Designing a nanobody against an HMA domain-containing protein

The nanobody covers a helix, a neighbouring strand and nearby loops on an HMA domain-containing protein from a Dehalococcoidia bacterium. All structures and rankings here come from computation, with nothing measured.

Target sequence, possibly a single domain: MTMQLVERADTVRVTAGPFRTFSQIAEFQTTVARLQGVSSARIQSAQRGVLVLDVDYDGLVPLHVRLRELRDARWTQVQAAEDAVEIAVA

Starting nanobody: QVQLQESGGGLVQAGGSLRLSCAASGRTSDIFQMGWYRQAPGKERELVATISGGGRTSYADSVRGRFTIARDNAKNTVYLQMNSLNPEDTAVYYCNALLADYAEFSILNYWGQGTQVTVSS

In silico complex, binder last:
Amino acid sequence: MTMQLVERADTVRVTAGPFRTFSQIAEFQTTVARLQGVSSARIQSAQRGVLVLDVDYDGLVPLHVRLRELRDARWTQVQAAEDAVEIAVA
Amino acid sequence: QVQLQESGGGLVQAGGSLRLSCAASGRTSDIFQMGWYRQAPGKERELVATISGGGRTSYADSVRGRFTIARDNAKNTVYLQMNSLNPEDTAVYYCNALLADYAEFSILNYWGQGTQVTVSS
């Protein structure tokens, strides 16, 4: 049982946007920080409303799956690659 | 530019309390979030608490119920009240400020120099 479930899941880079307000960015960060398995959600940058957030995550379910479960009408797409997640916001 | 100055760190026995302060100076009117992070030896820096300009707070699960973040707008100062401390809270605590750049719709990220908190058993 040496599956990759816990191997390198310490930091996932989440790129999300474009957001329309700084309040939306703060709300997104807080929502991610409260997810089970998340110990930290740090804003690395934001440019033209596109947020880059580094998320320390050690849950068994991939982070993008958790994010899709929180999906609301503002999130049009959630895509994942290796240790990165991209979220399009309408 | 924003400068952040932490104070209030030190040595405290388990079960004790400590209050950290972070004074912000410079371009403080555009700060939309402040927070505290901590880094123990050999670990990644982790979020402890945040407070928005509107007063909304958020806490890491490991500190919820024991730590309280508060803001004094008149002094441009954010506080972290830490109660029921245990040795696992030992870390360098860093103040963070996020500034809104409305012209570019961008965030400017500022950090303090850190203050050591040591909890002895």

Numbering runs sequentially along each chain, without an antibody scheme. Residues belong to the nanobody unless marked as the target's. Each mutant is made from and compared with the current lead, initially the starting design.

1. What does L98V/Y102I do in CDR3, where L98 grazes target I43 and Y102 rests on target F22? Prediction: The mutant ranks worse and cannot be placed reliably. Smaller side chains may cover these hydrophobic residues less well.

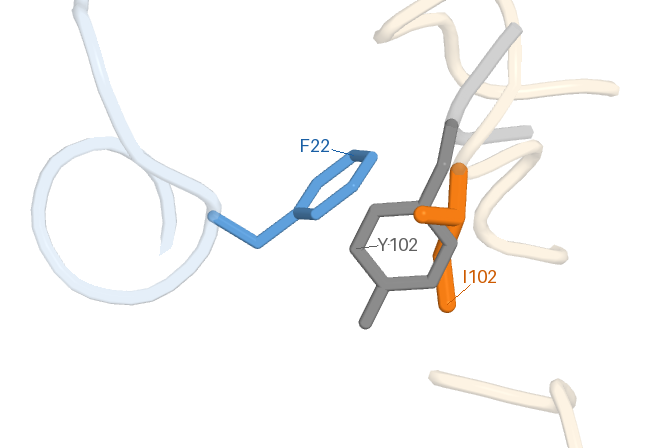
Y102I beside target F22, with the old side chain gray, the new one orange and target residues blue. Each close-up shows one of several predicted models, with close polar atoms joined by dashes; a bond that most other predictions lack is treated as absent in the text.

2. Q33 hydrogen-bonds to target Q29, Y102 touches target F22, and F105 nestles among target F19, R20, T21, F22, I25, R48 and G49. How does Q33N/Y102W/F105T fare? Prediction: It ranks worse, with no dependable pose. Threonine probably cannot fill the phenylalanine's pocket, though the other edits may contribute.

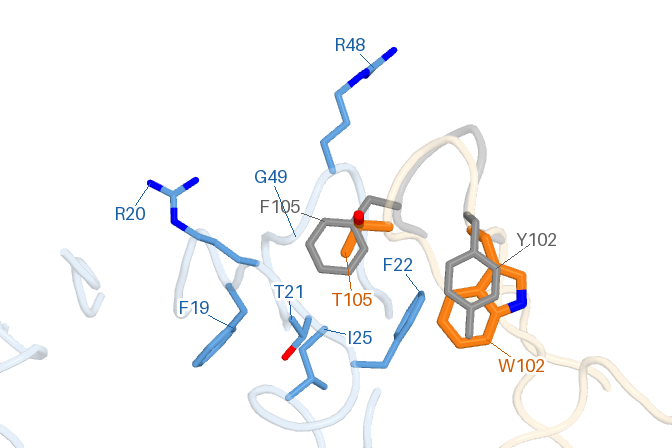
F105T and Y102W with target F19, F22, I25 and R48.

3. What about T57Q/F105H/I107Q? T57 has no lasting contact, F105 fills its pocket, and I107 meets target F22, I43 and A46. Prediction: The ranking worsens and the placement is uncertain. Polar replacements at 105 and 107 likely suit this oily surface poorly.

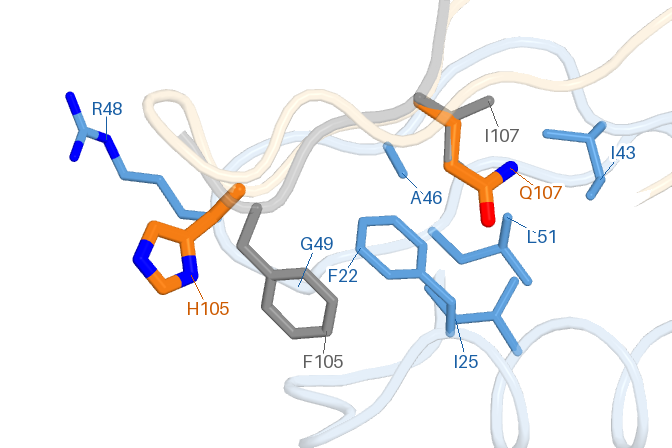
F105H and I107Q, overlaid on the earlier pose, with target F22, I25, I43 and A46.

4. L98 brushes target I43, and S106 lies against target Q47. What follows from L98W/S106A? Prediction: This mutant ranks worse and lacks a reliable pose. Tryptophan may be too bulky, or serine's hydroxyl may be missed.

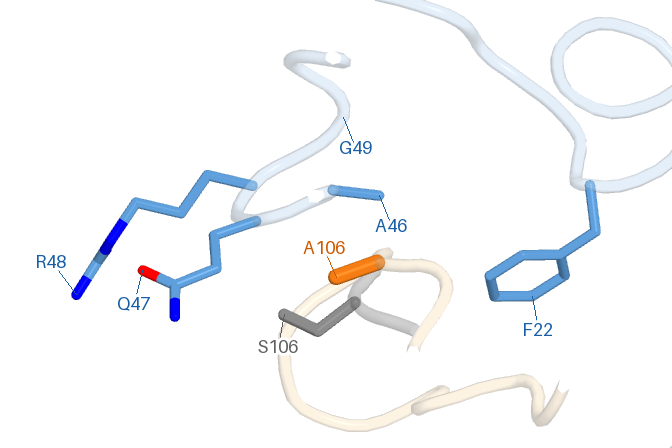
S106A near target A46, Q47 and R48.

5. How does S58R/A100I/F105Y compare, given that S58 has no steady partner, A100 touches target F22 and F105 occupies the pocket? Prediction: It ranks worse, and its contacts are unresolved. Tyrosine's hydroxyl may be hard to bury, but that edit is not tested alone.

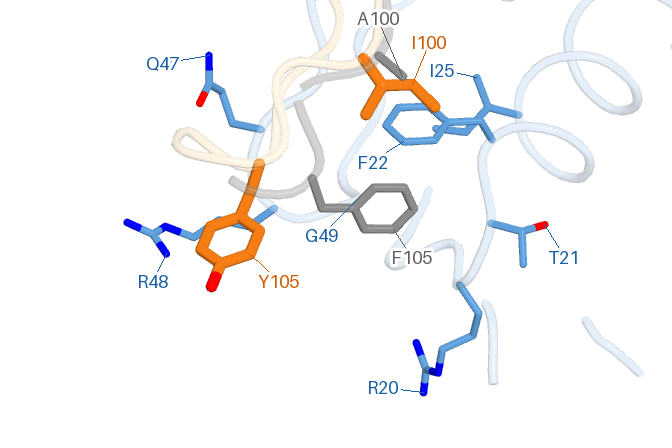
F105Y and A100I, overlaid on the earlier pose, with target R20, F22 and I25.

6. E104 forms a backbone hydrogen bond with target R48, while N109 just reaches target Q44. What does E104D/N109Q change? Prediction: It ranks better and becomes the current lead. D104 keeps the backbone bond, and Q109 hydrogen-bonds to the backbone of target I43. F32 and S58 gain contacts with target A26 and T30, respectively. Glutamine's longer reach plausibly helps, although the two edits cannot be separated.

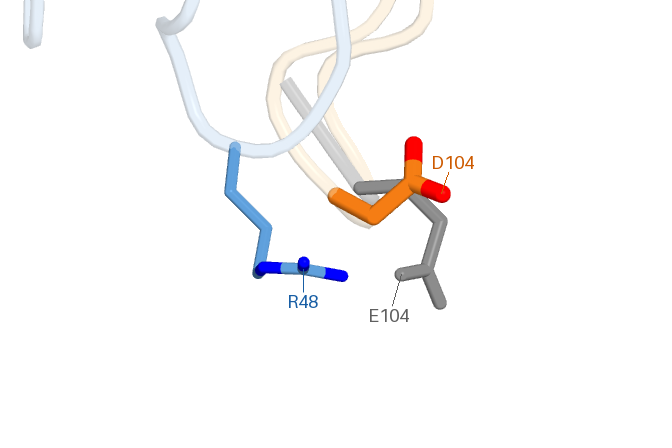
E104D beside target R48.

7. What happens with L98I/I107L? L98 skims target Q29 and I43, and I107 now sits against target F22, I25 and A46. Prediction: The mutant ranks far better, and both edits carry forward. The pose shifts, I98 and L107 both press against target I43, and L107 retains the backbone bond to target A46. F32 gains target I25 and I43, and framework L47 meets target R42. The S58 contact and D104 backbone bond disappear, as does a like-charge approach between R64 and target R34. Together, the differently branched side chains seem to fit better around target I43.

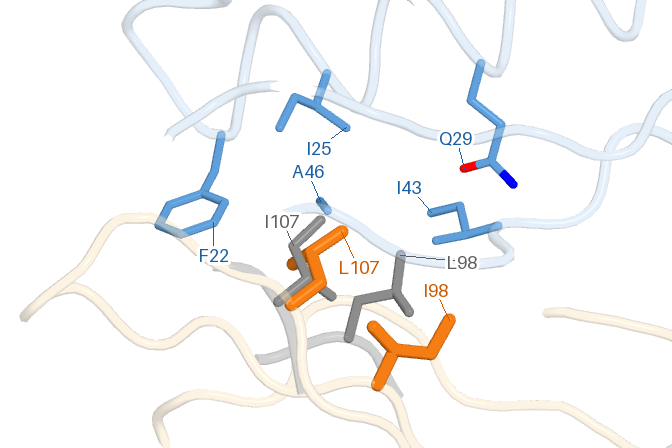
I107L and L98I with target F22, I25, Q29, I43 and A46.

8. F32 in CDR1 covers target F22, I25, A26 and I43, and A100 adjoins target F22. Where does F32G/A100Y rank? Prediction: Far worse, with no trustworthy placement. Glycine probably leaves a hydrophobic gap, and tyrosine may add its own cost.

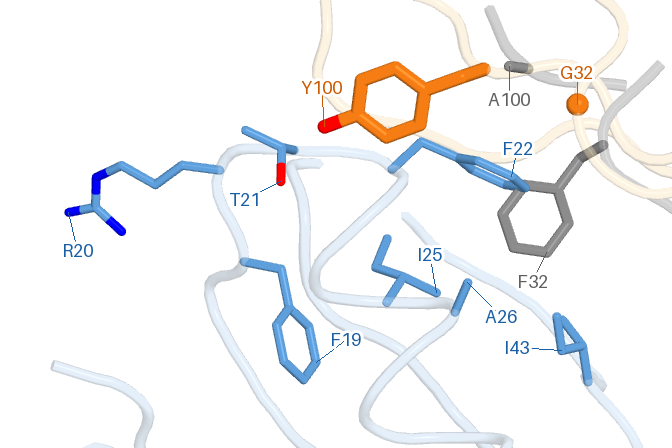
F32G and A100Y with target F22, I25, A26 and I43.

9. What does I98Q/D104Q/L107F do, when I98 and L107 both contact target I43 and D104 grazes target R48? Prediction: It ranks far worse, and no clear pose emerges. A polar amide at 98 and a larger ring at 107 may disrupt the fit around target I43.

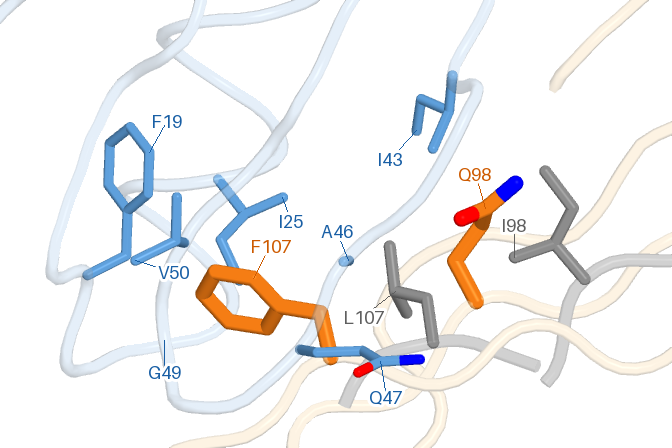
L107F and I98Q with target I25, I43 and A46.

10. F105 holds the pocket, and L107 spans target F22, I43 and A46. How does F105L/L107I fare? Prediction: The ranking is far worse. L105 keeps its backbone bonds but loses packing against target F19, I25 and R48, while I107 trades target I43 for target S45. D104 and S106 gain hydrogen bonds to the backbone of target R48, which apparently cannot offset the poorer hydrophobic fit.

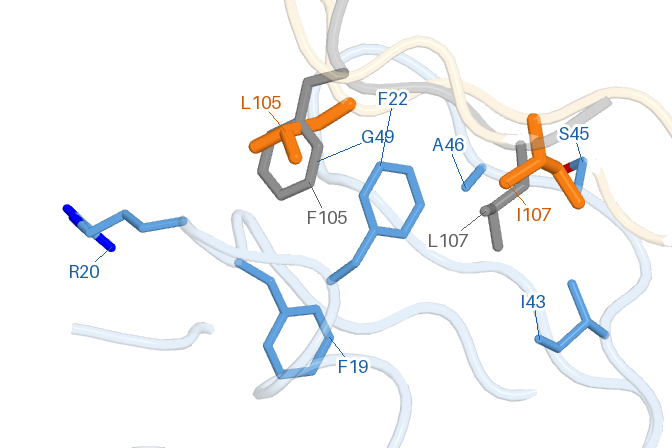
F105L and L107I with target F19, F22, I43 and S45.

11. What comes of F32L/D104Y, with F32 lying across the target's helix and D104 lightly touching target R48? Prediction: This pair ranks far worse and cannot be positioned with confidence. Leucine may not replace the ring's broad face, and tyrosine removes a negative charge near an arginine.

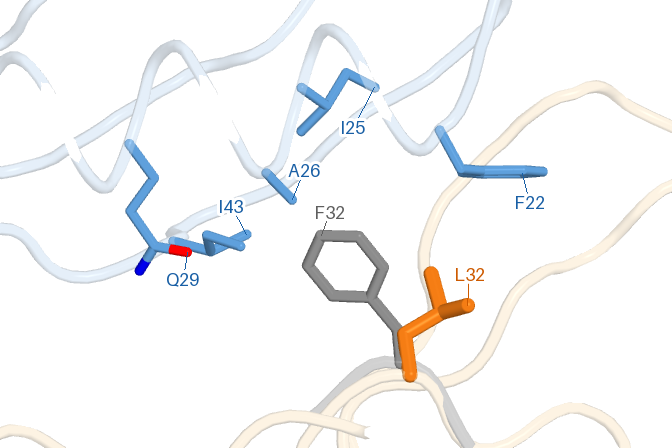
F32L, overlaid on the earlier pose, with target F22, I25, A26 and I43.

12. In CDR2, R56 touches target T30 near the similarly charged target R34, and Y59 brushes target S39. What does R56S/Y59V do? Prediction: The ranking is about the same, so the current lead stays. Neither new residue makes a steady contact. This edge may matter little, or reduced repulsion may balance the lost contact.

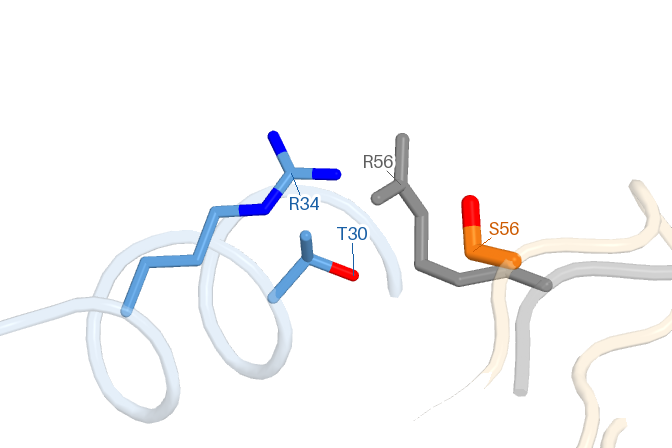
R56S with target T30 and R34.

13. How does F105Y/S106T/L107H compare? The old residues contact the pocket, target Q47 and the patch around target I43, respectively. Prediction: It ranks far worse, with its placement unresolved. Added polar groups at 105 and 107 may be costly to bury.

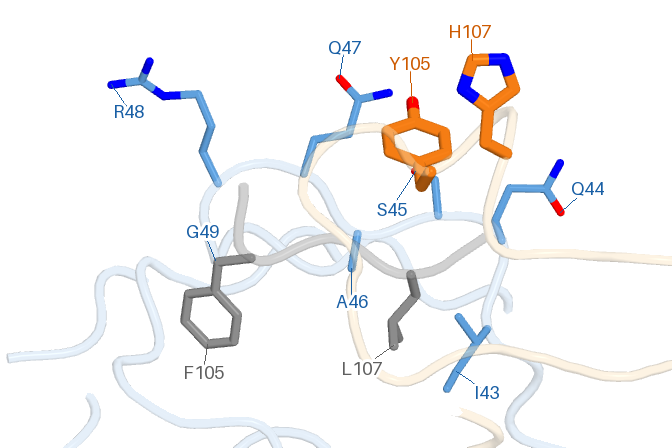
F105Y and L107H, overlaid on the earlier pose, with target I43, A46, R48 and G49.

14. The same stretch makes backbone bonds to target A46, R48 and G49. What about F105L/S106V/L107D? Prediction: The mutant ranks far worse and finds no reliable pose. Aspartate against a hydrophobic patch is a likely penalty, alongside the missing ring at 105.

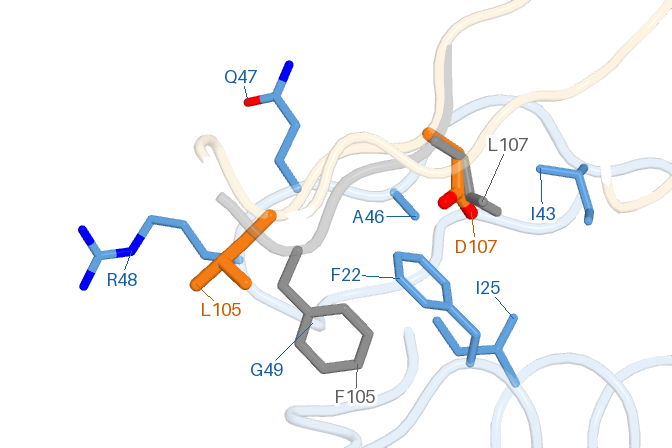
F105L and L107D, overlaid on the earlier pose, with target F22, I25, I43 and A46.

15. Where does Q33L/A100L rank, given Q33's hydrogen bond to target Q29 and A100's contact with target F22? Prediction: Far worse, and the new contacts are uncertain. Leucine's side chain cannot form that bond, which may explain the drop, though A100L could share responsibility.

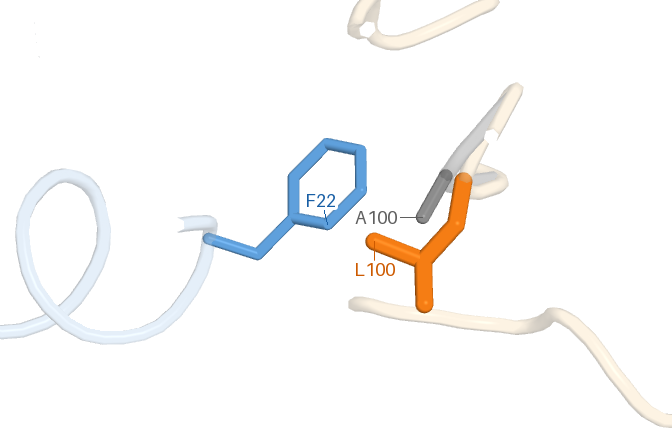
A100L beside target F22.

16. M34 has no steady target contact, R56 sits by target T30 and R34, and A100 touches target F22. What does M34V/R56T/A100K do? Prediction: It ranks better, and all three edits are kept. V34 stays off the interface, T56 only skims target T30 and R34, and K100 still meets target F22. D104 gains a salt bridge to target R48, while S106 loses target Q47. Less repulsion from target R34 may help, but mutant 12 removes that charge without a gain, so the contacts do not single out a cause.

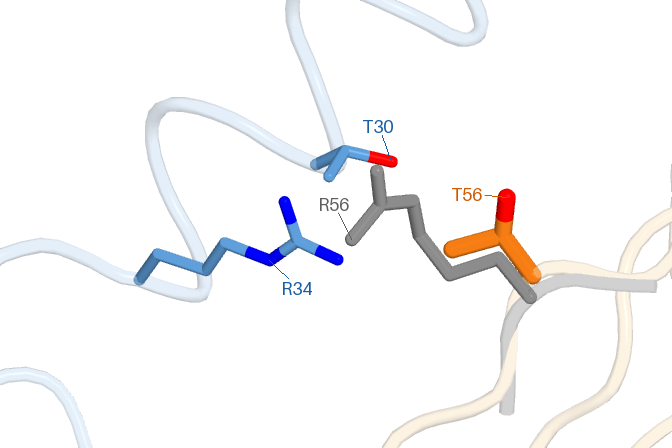
R56T with target T30 and R34.

The best design overall is mutant 16, carrying M34V/R56T/L98I/A100K/E104D/I107L/N109Q. It ranks far better than the start, and its interface is predicted with moderate confidence.

Final sequence: QVQLQESGGGLVQAGGSLRLSCAASGRTSDIFQVGWYRQAPGKERELVATISGGGTTSYADSVRGRFTIARDNAKNTVYLQMNSLNPEDTAVYYCNAILKDYADFSLLQYWGQGTQVTVSS

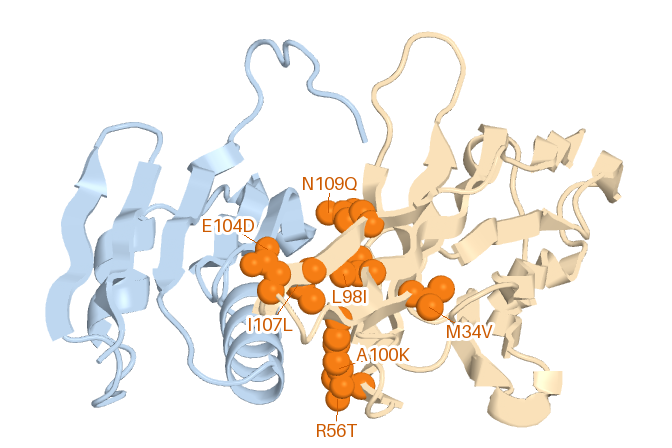
The final complex, with the target pale blue, the nanobody pale orange and side chains changed from the start as orange spheres.

The predictions favor a closely fitted hydrophobic cover over target F22, I25 and I43: phenylalanine at 32 and 105, isoleucine at 98 paired with leucine at 107, and Y102 alongside. The CDR3 backbone hydrogen-bonds to target A46, R48 and G49. Around this core, they favor glutamine at 33 for target Q29, glutamine at 109 for the backbone of target I43 and Q44, and aspartate at 104 near target R48. Framework Y37 and L47 rest against target R42.

The predictions disfavor mutants that shrink the rings at 32 or 105, or put polar groups at 98, 105 or 107, although all these edits come with others. Position 100 accommodates alanine or lysine, whereas large hydrophobic residues there appear only in mutants that rank worse. Positions 56 and 59 seem to leave more freedom.